Engineer: What is the target, and what are we starting from?

Analyst: The target is a four-helix bundle protein, possibly one domain of it, and the binder is a nanobody. Every structure and outcome here comes from prediction, with no binding measurements behind it.

Engineer: Here are the sequences, each numbered consecutively rather than by an antibody scheme.

Target: MIVCLNLIFTAMNFRFESLDIWKESIDLTNILFDIADLAEEKKKYKFAEQLNGAALSISNNIAEGSGSYSNKDFANFLNISRRSIFECANILHVYEKRRIITEDQRLNLNDKLLELSKKIHFFRKSLIN

Starting nanobody: EVQLAESGGGLVEPGGSLRLSCAASGRTDDILTMGWGRQAPGKQRELVATIGASGKARYVDSVKGRFTISRDNAKNTVYLQMNSLKPEDTAVYYCNAYSFSDSPSSLGSWGQGTQVTVSS

A model of the two together, with the target as the first chain:
């Protein structure tokens, strides 16, 4: 009993904090925020808001989903997270066309987004065998 | 690959000022973020200031209002103006650069460091 209470008091981490896909999503979201700052510097505030929102949704859905009662519910959140990656990829094409970023910069960001999307896909599959 | 060369460190009295500079060379065309970290004796290295390609600067609370980071993208150089220096600012200061091609989990590249000592 006391050991369980001590674990509760010293367990300061949410379960999502140990997930590799969550850790990687936080790093990627931070990079995407820096890209949105390029749009903001050019006074394209709506473009910055859209990218920030899509990027934050990647990690938010992983974290929120990890609190689900069932693997099916978690998998649904992971699908939403993956779709937010696709939204980021689309926005970055617009950023390139509007000359906020270069093609080479977009391709580098695209590789990061694809890598995380694949990891989320495989993790989701492992939940819903 | 990016190489970073820091300069401007030294010994200064409390309340004094120093200006650090860092020149980037090599593959500088896709540097996204530059910054400064510091490592005091017996402590872990901490980022204290960063500046993005947008020119947006961010600082840790302990240096806000005293330190100013700036960036000359044409020269691939970042500066740290350190005013109102305190003994607690004594550390080795390291230049930092993060490029578009760096892994998301990476902090990018670090320089060799320049010593800043604040003592009377």
């Amino acid at each position: 009993m006391i050991v369980c209470l001590n674990l509760i008091f010293t367990a300061m981490n949410f379960r999502f904090e140990s997930l590799d896909i969550w850790k990687e999503s936080i790093d990627l979201t931070n990079i995407l925020f820096d890209i949105a700052d390029l749009a903001e510097e050019k006074k394209k505030y709506k473009f910055a808001e859209q990218l920030n929102g899509a990027a934050l949704s990647i990690s938010n859905n992983i974290a929120e989903g990890s609190g689900s009662y069932s693997n099916k519910d978690f998998a649904n959140f992971l699908n939403i997270s993956r779709r937010s990656i696709f939204e980021c990829a689309n926005i970055l094409h617009v950023y390139e066309k509007r000359r906020i970023i270069t093609e080479d910069q977009r391709l580098n960001l695209n590789d990061k987004l694809l890598e995380l999307s694949k990891k989320i896909h495989f993790f989701r599959k492992s939940l819903i065998n | 690959e990016v190489q970073l060369a820091e300069s401007g460190g030294g010994l200064v009295e409390p309340g004094g000022s120093l200006r650090l500079s860092c020149a980037a060379s090599g593959r500088t065309d896709d540097i996204l973020t530059m910054g400064w970290g510091r490592q005091a004796p017996g402590k872990q290295r901490e980022l204290v200031a960063t500046i993005g390609a947008s020119g947006k600067a961010r600082y840790v609370d302990s240096v806000k209002g005293r330190f100013t980071i700036s960036r000359d993208n044409a020269k691939n150089t970042v500066y740290l103006q350190m005013n109102s220096l305190k003994p607690e600012d004594t550390a080795v200061y390291y230049c930092n650069a993060y490029s578009f091609s760096d892994s998301p989990s990476s902090l990018g590249s670090w320089g060799q460091g320049t010593q800043v000592t604040v003592s009377s």

Where is the site?

Analyst: It lies on helices, spanning target residues K23 to E41 and Q105 to E115. Acidic D27, D34, D37, E40 and E41 lie alongside hydrophobic I31, I35, L38 and L109, plus polar N108 and basic K112. The starting nanobody is our first reference, and each mutant is compared with the best design so far.

Engineer: What does A53->P in the binder's CDR2 do?

Analyst: It is predicted to stabilize the complex. Alanine only grazes target L38, whereas the proline ring rests against it, plausibly covering more hydrophobic surface. Binder F100 also gains contact with target N108, while binder L32 loosens against I35. This mutant becomes the reference.

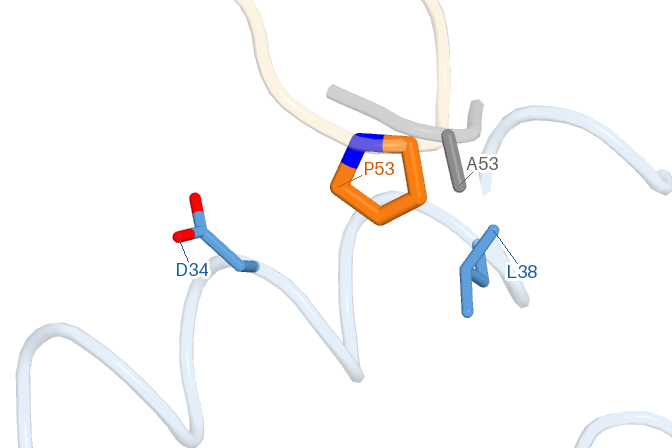
A53->P near target D34 and L38, with the old side chain gray, the new one orange and target residues blue. These views use one predicted model apiece and draw its polar contacts as dashes; the text counts only contacts that most of the models share.

Engineer: How about P53->L and R58->K in CDR2, with S105->R in CDR3?

Analyst: Predicted binding is reduced, so the reference stays. Leucine still meets target L38, and binder R105 adds contact with K23 and a salt bridge to D27. However, binder R58 bridges both D34 and D37, while lysine keeps only D34 and adds a hydrogen bond to N30. Losing arginine's broad charged group may be the cost, though no mutation is tested alone.

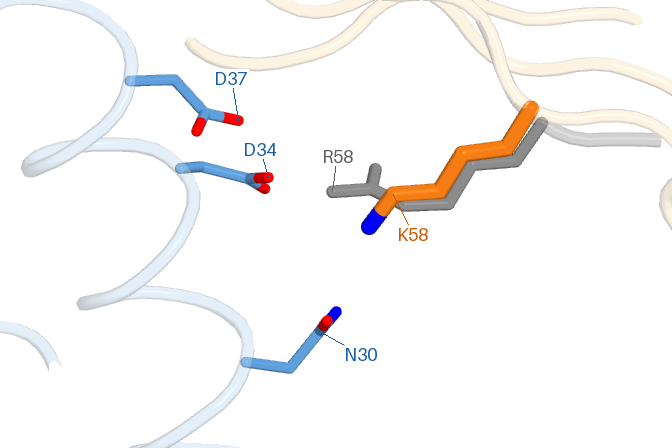
R58->K beside target N30, D34 and D37.

Engineer: And L32->F in CDR1?

Analyst: This mutant is predicted to bind far worse. Leucine brushes target I31 and I35, but with phenylalanine the nanobody has no reliable placement. The ring may not fit in this setting, though there are no dependable contacts to confirm that.

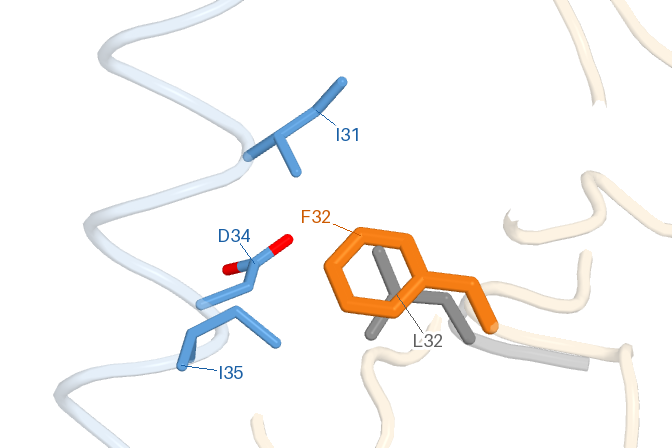
L32->F near target I31, D34 and I35.

Engineer: What about S101->G, P104->S and L107->D, all in CDR3?

Analyst: They are predicted to destabilize the complex greatly, and its geometry becomes uncertain. In the reference, binder S101 skims target N108 and K112, P104 leans on I31 and K112, and L107 has no consistent partner. Adding glycine and removing proline could loosen the loop, but the effects cannot be separated.

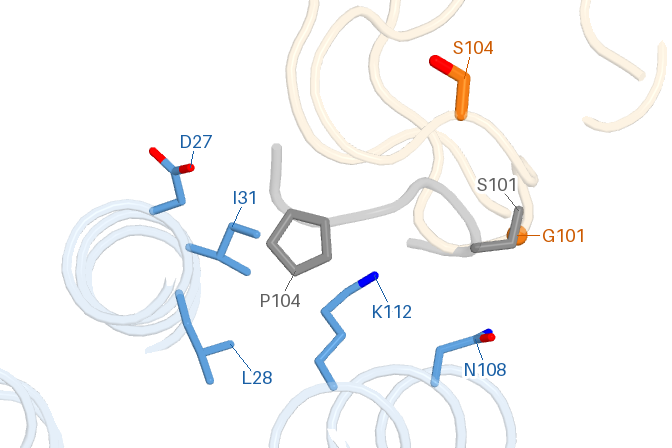
P104->S and S101->G overlaid on the reference pose, with target D27, L28, I31, N108 and K112.

Engineer: Suppose L32->F is paired with K56->R in CDR2?

Analyst: Predicted binding is sharply reduced, with no trustworthy pose. Binder L32 and K56 make only glancing contacts, the first with target I31 and I35, the second with D37. Arginine should suit an acidic neighbor, yet it does not rescue the phenylalanine mutant.

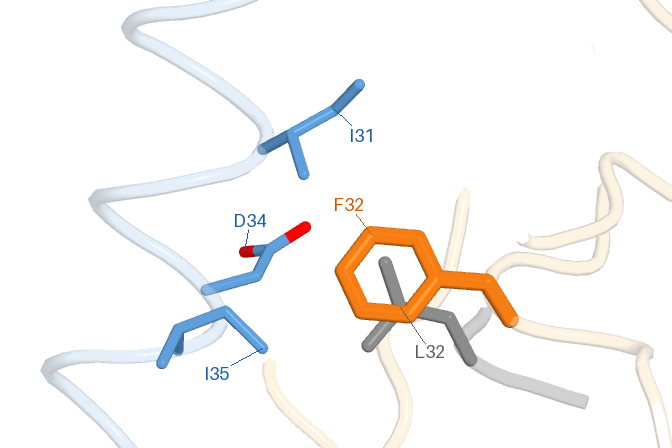
L32->F with target I31, D34 and I35.

Engineer: What happens with D102->E in CDR3?

Analyst: The mutant is predicted to bind much worse, and its placement is doubtful. Binder D102 has a backbone hydrogen bond with target K112. Glutamate keeps the charge and adds just one methylene, so that contact does not explain the drop.

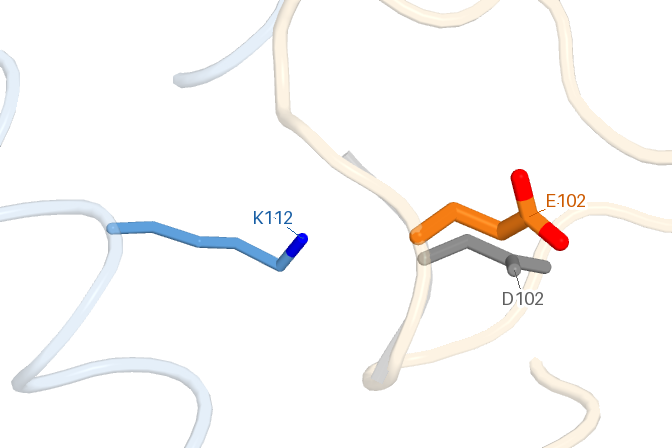
D102->E next to target K112.

Engineer: And L32->F and K56->R together with S54->V in CDR2?

Analyst: Predicted binding is improved, making this the reference. The pose shifts, and binder F32 lies against target D34, I35 and L38. Serine at 54 contacts D37 alone, while valine also reaches E41. R56 turns a glancing contact into salt bridges with D37 and E40.

Elsewhere, binder T33 gains contact with target I31 and D34, and Y98 hydrogen-bonds to N108. Binder P53 leaves L38, and F100 and D102 lose their backbone bonds with K112. Valine is the only difference from the L32->F, K56->R mutant, so it makes this combination work, perhaps by favoring a pose with room for the ring.

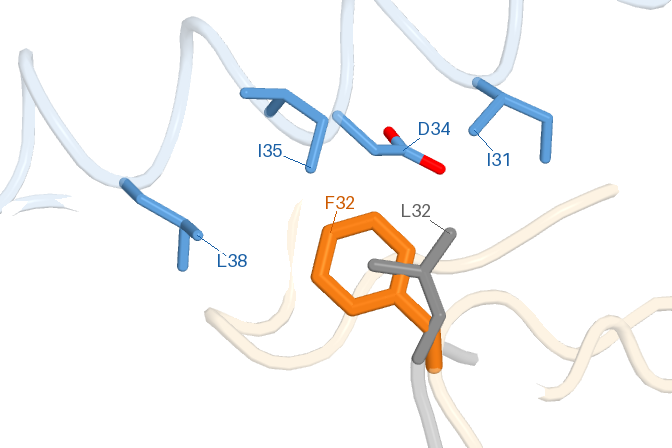
L32->F among target I31, D34, I35 and L38.

Engineer: What does V54->R do from there?

Analyst: It is predicted to destabilize the complex severely, leaving the binding mode unresolved. Binder V54 sits against target D37 and E41. A positive charge looks attractive there, but the spot may need a compact side chain more than an ionic partner.

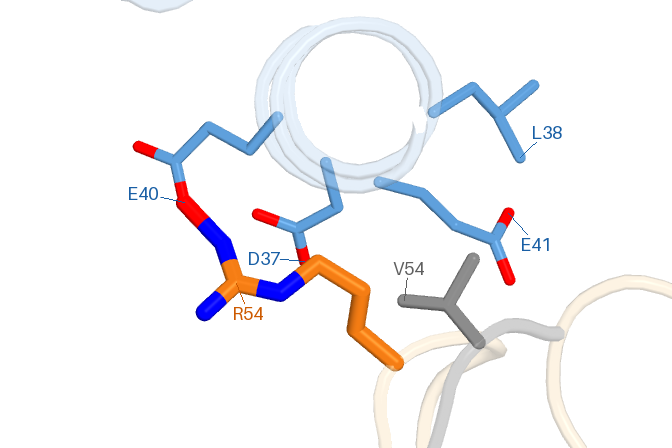
V54->R near target D37, L38, E40 and E41.

Engineer: How do V54->I, R58->D and L107->F fare?

Analyst: Predicted binding falls steeply, and no dependable pose emerges. Aspartate at binder 58 replaces salt bridges to target D34 and D37 with likely repulsion, the clearest suspect. Isoleucine adds bulk by D37 and E41, and phenylalanine replaces a leucine now touching D27, so either could contribute.

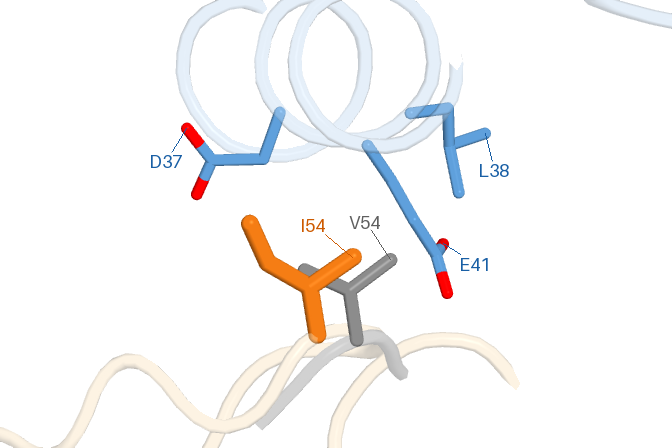
V54->I beside target D37, L38 and E41.

Engineer: And L107->Y alone?

Analyst: That mutant is predicted to bind far worse, with an uncertain orientation. Binder L107 rests on target D27, where a rigid aromatic ring may be too large. This would also fit the phenylalanine mutant, although that one carries other mutations.

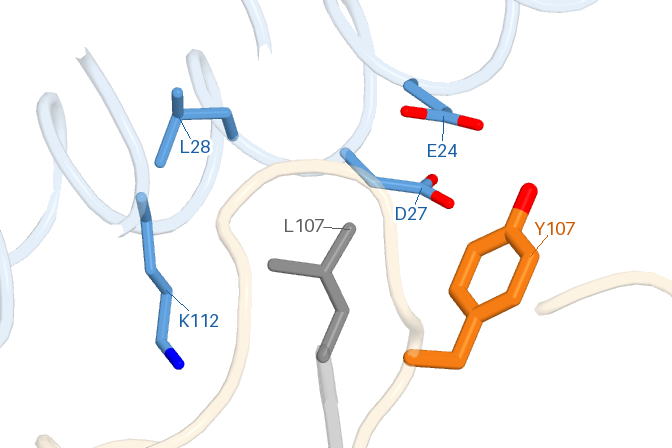
L107->Y overlaid on the reference pose, with target E24, D27, L28 and K112.

Engineer: What about reverting with F32->L and R56->K, plus P104->S?

Analyst: Predicted binding is greatly reduced. Leucine keeps target D34 and I35 but loses L38, while lysine retains the salt bridges to D37 and E40. Serine at 104 gives up proline's contact with D111 and its backbone bond with K112. Binder T33 loses I31, though P53 gains D34 and L38. Thinner coverage of the hydrophobic patch is a plausible cause, but is not isolated.

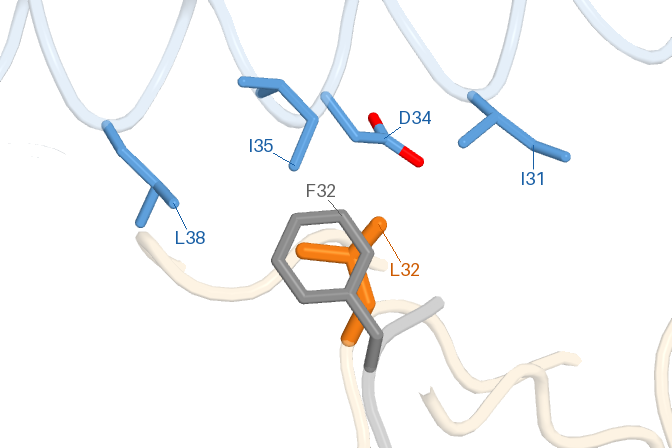
F32->L with target I31, D34, I35 and L38.

Engineer: And P104->S with S106->N, both in CDR3?

Analyst: The pair is predicted to stabilize the complex and is carried into the reference. Binder 104 again loses target D111 and K112, and S103 loses its backbone bond with K112. N106 keeps the backbone bond that S106 makes with that lysine. These contacts do not explain the gain, but they suggest proline is dispensable here.

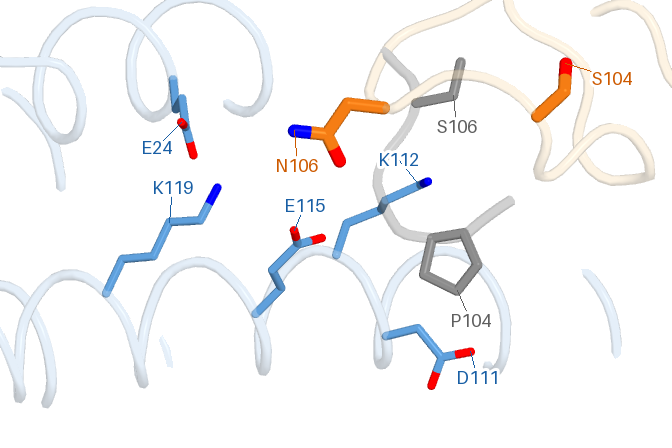
S106->N and P104->S near target E24, D111, K112, E115 and K119.

Engineer: What do V54->N and R56->K do?

Analyst: They are predicted to destabilize the complex substantially. Asparagine keeps target E41 but loses valine's contact with D37. Lysine still bridges D37 and E40, and binder L107 gains E24. The lost nonpolar packing may matter, but R56->K features in two poor mutants now, so intact salt bridges do not clear it.

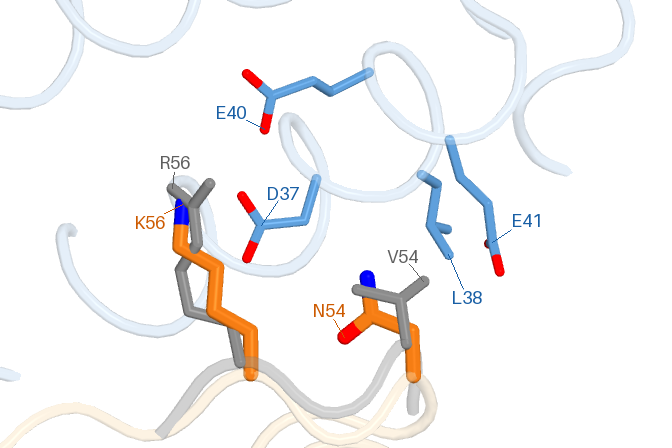
R56->K and V54->N beside target D37, L38, E40 and E41.

Engineer: How about F32->Q with R58->K?

Analyst: The mutant is predicted to bind much worse and cannot be placed with certainty. In the reference, binder F32 covers target I31, D34, I35 and L38, while R58 lies against F33 and bridges D34 and D37. Polar glutamine and narrower lysine could each weaken an anchor.

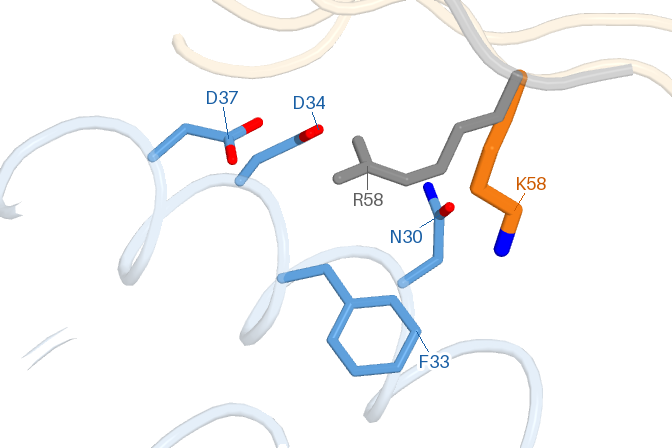
R58->K overlaid on the reference pose, with target N30, F33, D34 and D37.

Engineer: And F32->Y, V54->K and N106->R?

Analyst: Predicted binding is heavily reduced, with no credible arrangement. Tyrosine brings a hydroxyl to a largely hydrophobic patch, and lysine puts a long chain where valine meets target D37 and E41. Arginine at binder 106, which has a backbone bond with target K112, could repel that lysine. Any of these might be responsible.

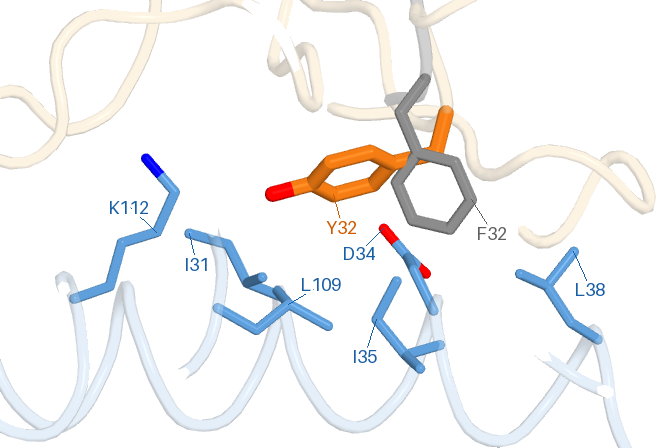
F32->Y near target I31, D34, I35, L38, L109 and K112.

Engineer: What about V54->S and R56->P, with S99->T in CDR3?

Analyst: Together they are predicted to destabilize the complex strongly, and the pose is unreliable. Proline cannot form arginine's salt bridges with target D37 and E40, and serine offers less surface to D37 and E41. Binder S99 only skims N108, so the CDR2 mutations are the likelier culprits.

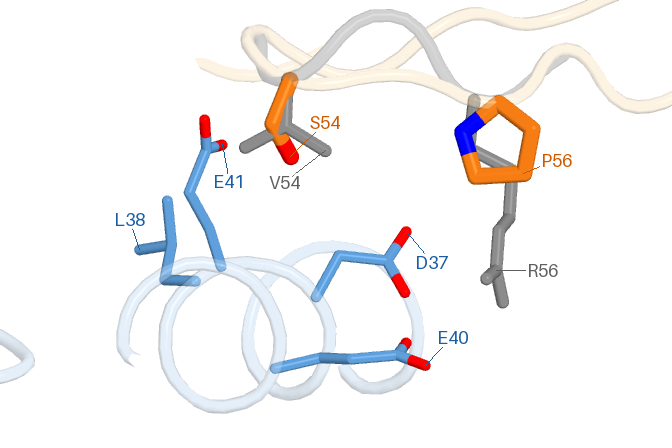
R56->P and V54->S overlaid on the reference pose, with target D37, L38, E40 and E41.

Engineer: Which design is best overall?

Analyst: The one carrying L32->F, A53->P, S54->V, K56->R, P104->S and S106->N. It is predicted to bind far better than the start, with a confidently modelled interface.

Its sequence is: EVQLAESGGGLVEPGGSLRLSCAASGRTDDIFTMGWGRQAPGKQRELVATIGPVGRARYVDSVKGRFTISRDNAKNTVYLQMNSLKPEDTAVYYCNAYSFSDSSSNLGSWGQGTQVTVSS

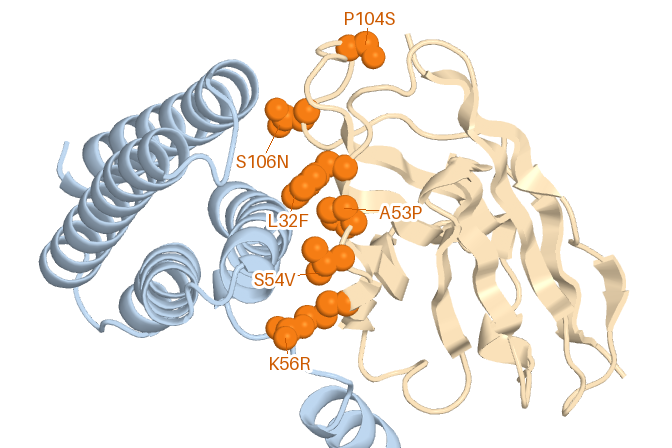
The whole final complex, with the target pale blue, the binder pale orange and side chains that differ from the start as orange spheres.

Engineer: So what does this target want from a binder?

Analyst: The predictions favor aromatic cover for its hydrophobic patch and positive charge for its acidic edge. Binder F32 covers target I31, I35 and L38, while Y98 and F100 extend across I31, I35 and L109 and hydrogen-bond with N108. Arginines at binder 56 and 58 pair with target D34, D37 and E40. Between these anchors, compact, nonpolar V54 appears necessary for the F32 and R56 combination to pay off. Binder T33, T50 and N106 add hydrogen bonds with target D34, N30 and K112, respectively, and L107 rests on D27.

The predictions argue against long charged side chains at binder 54 and aromatic rings at 107. Less directly, since the evidence comes from combined mutations, they discourage polar residues at 32 and replacing either arginine, even with lysine. Above all, they favor treating 32, 54 and 56 as a set, because a side chain that suits one setting can fail in another.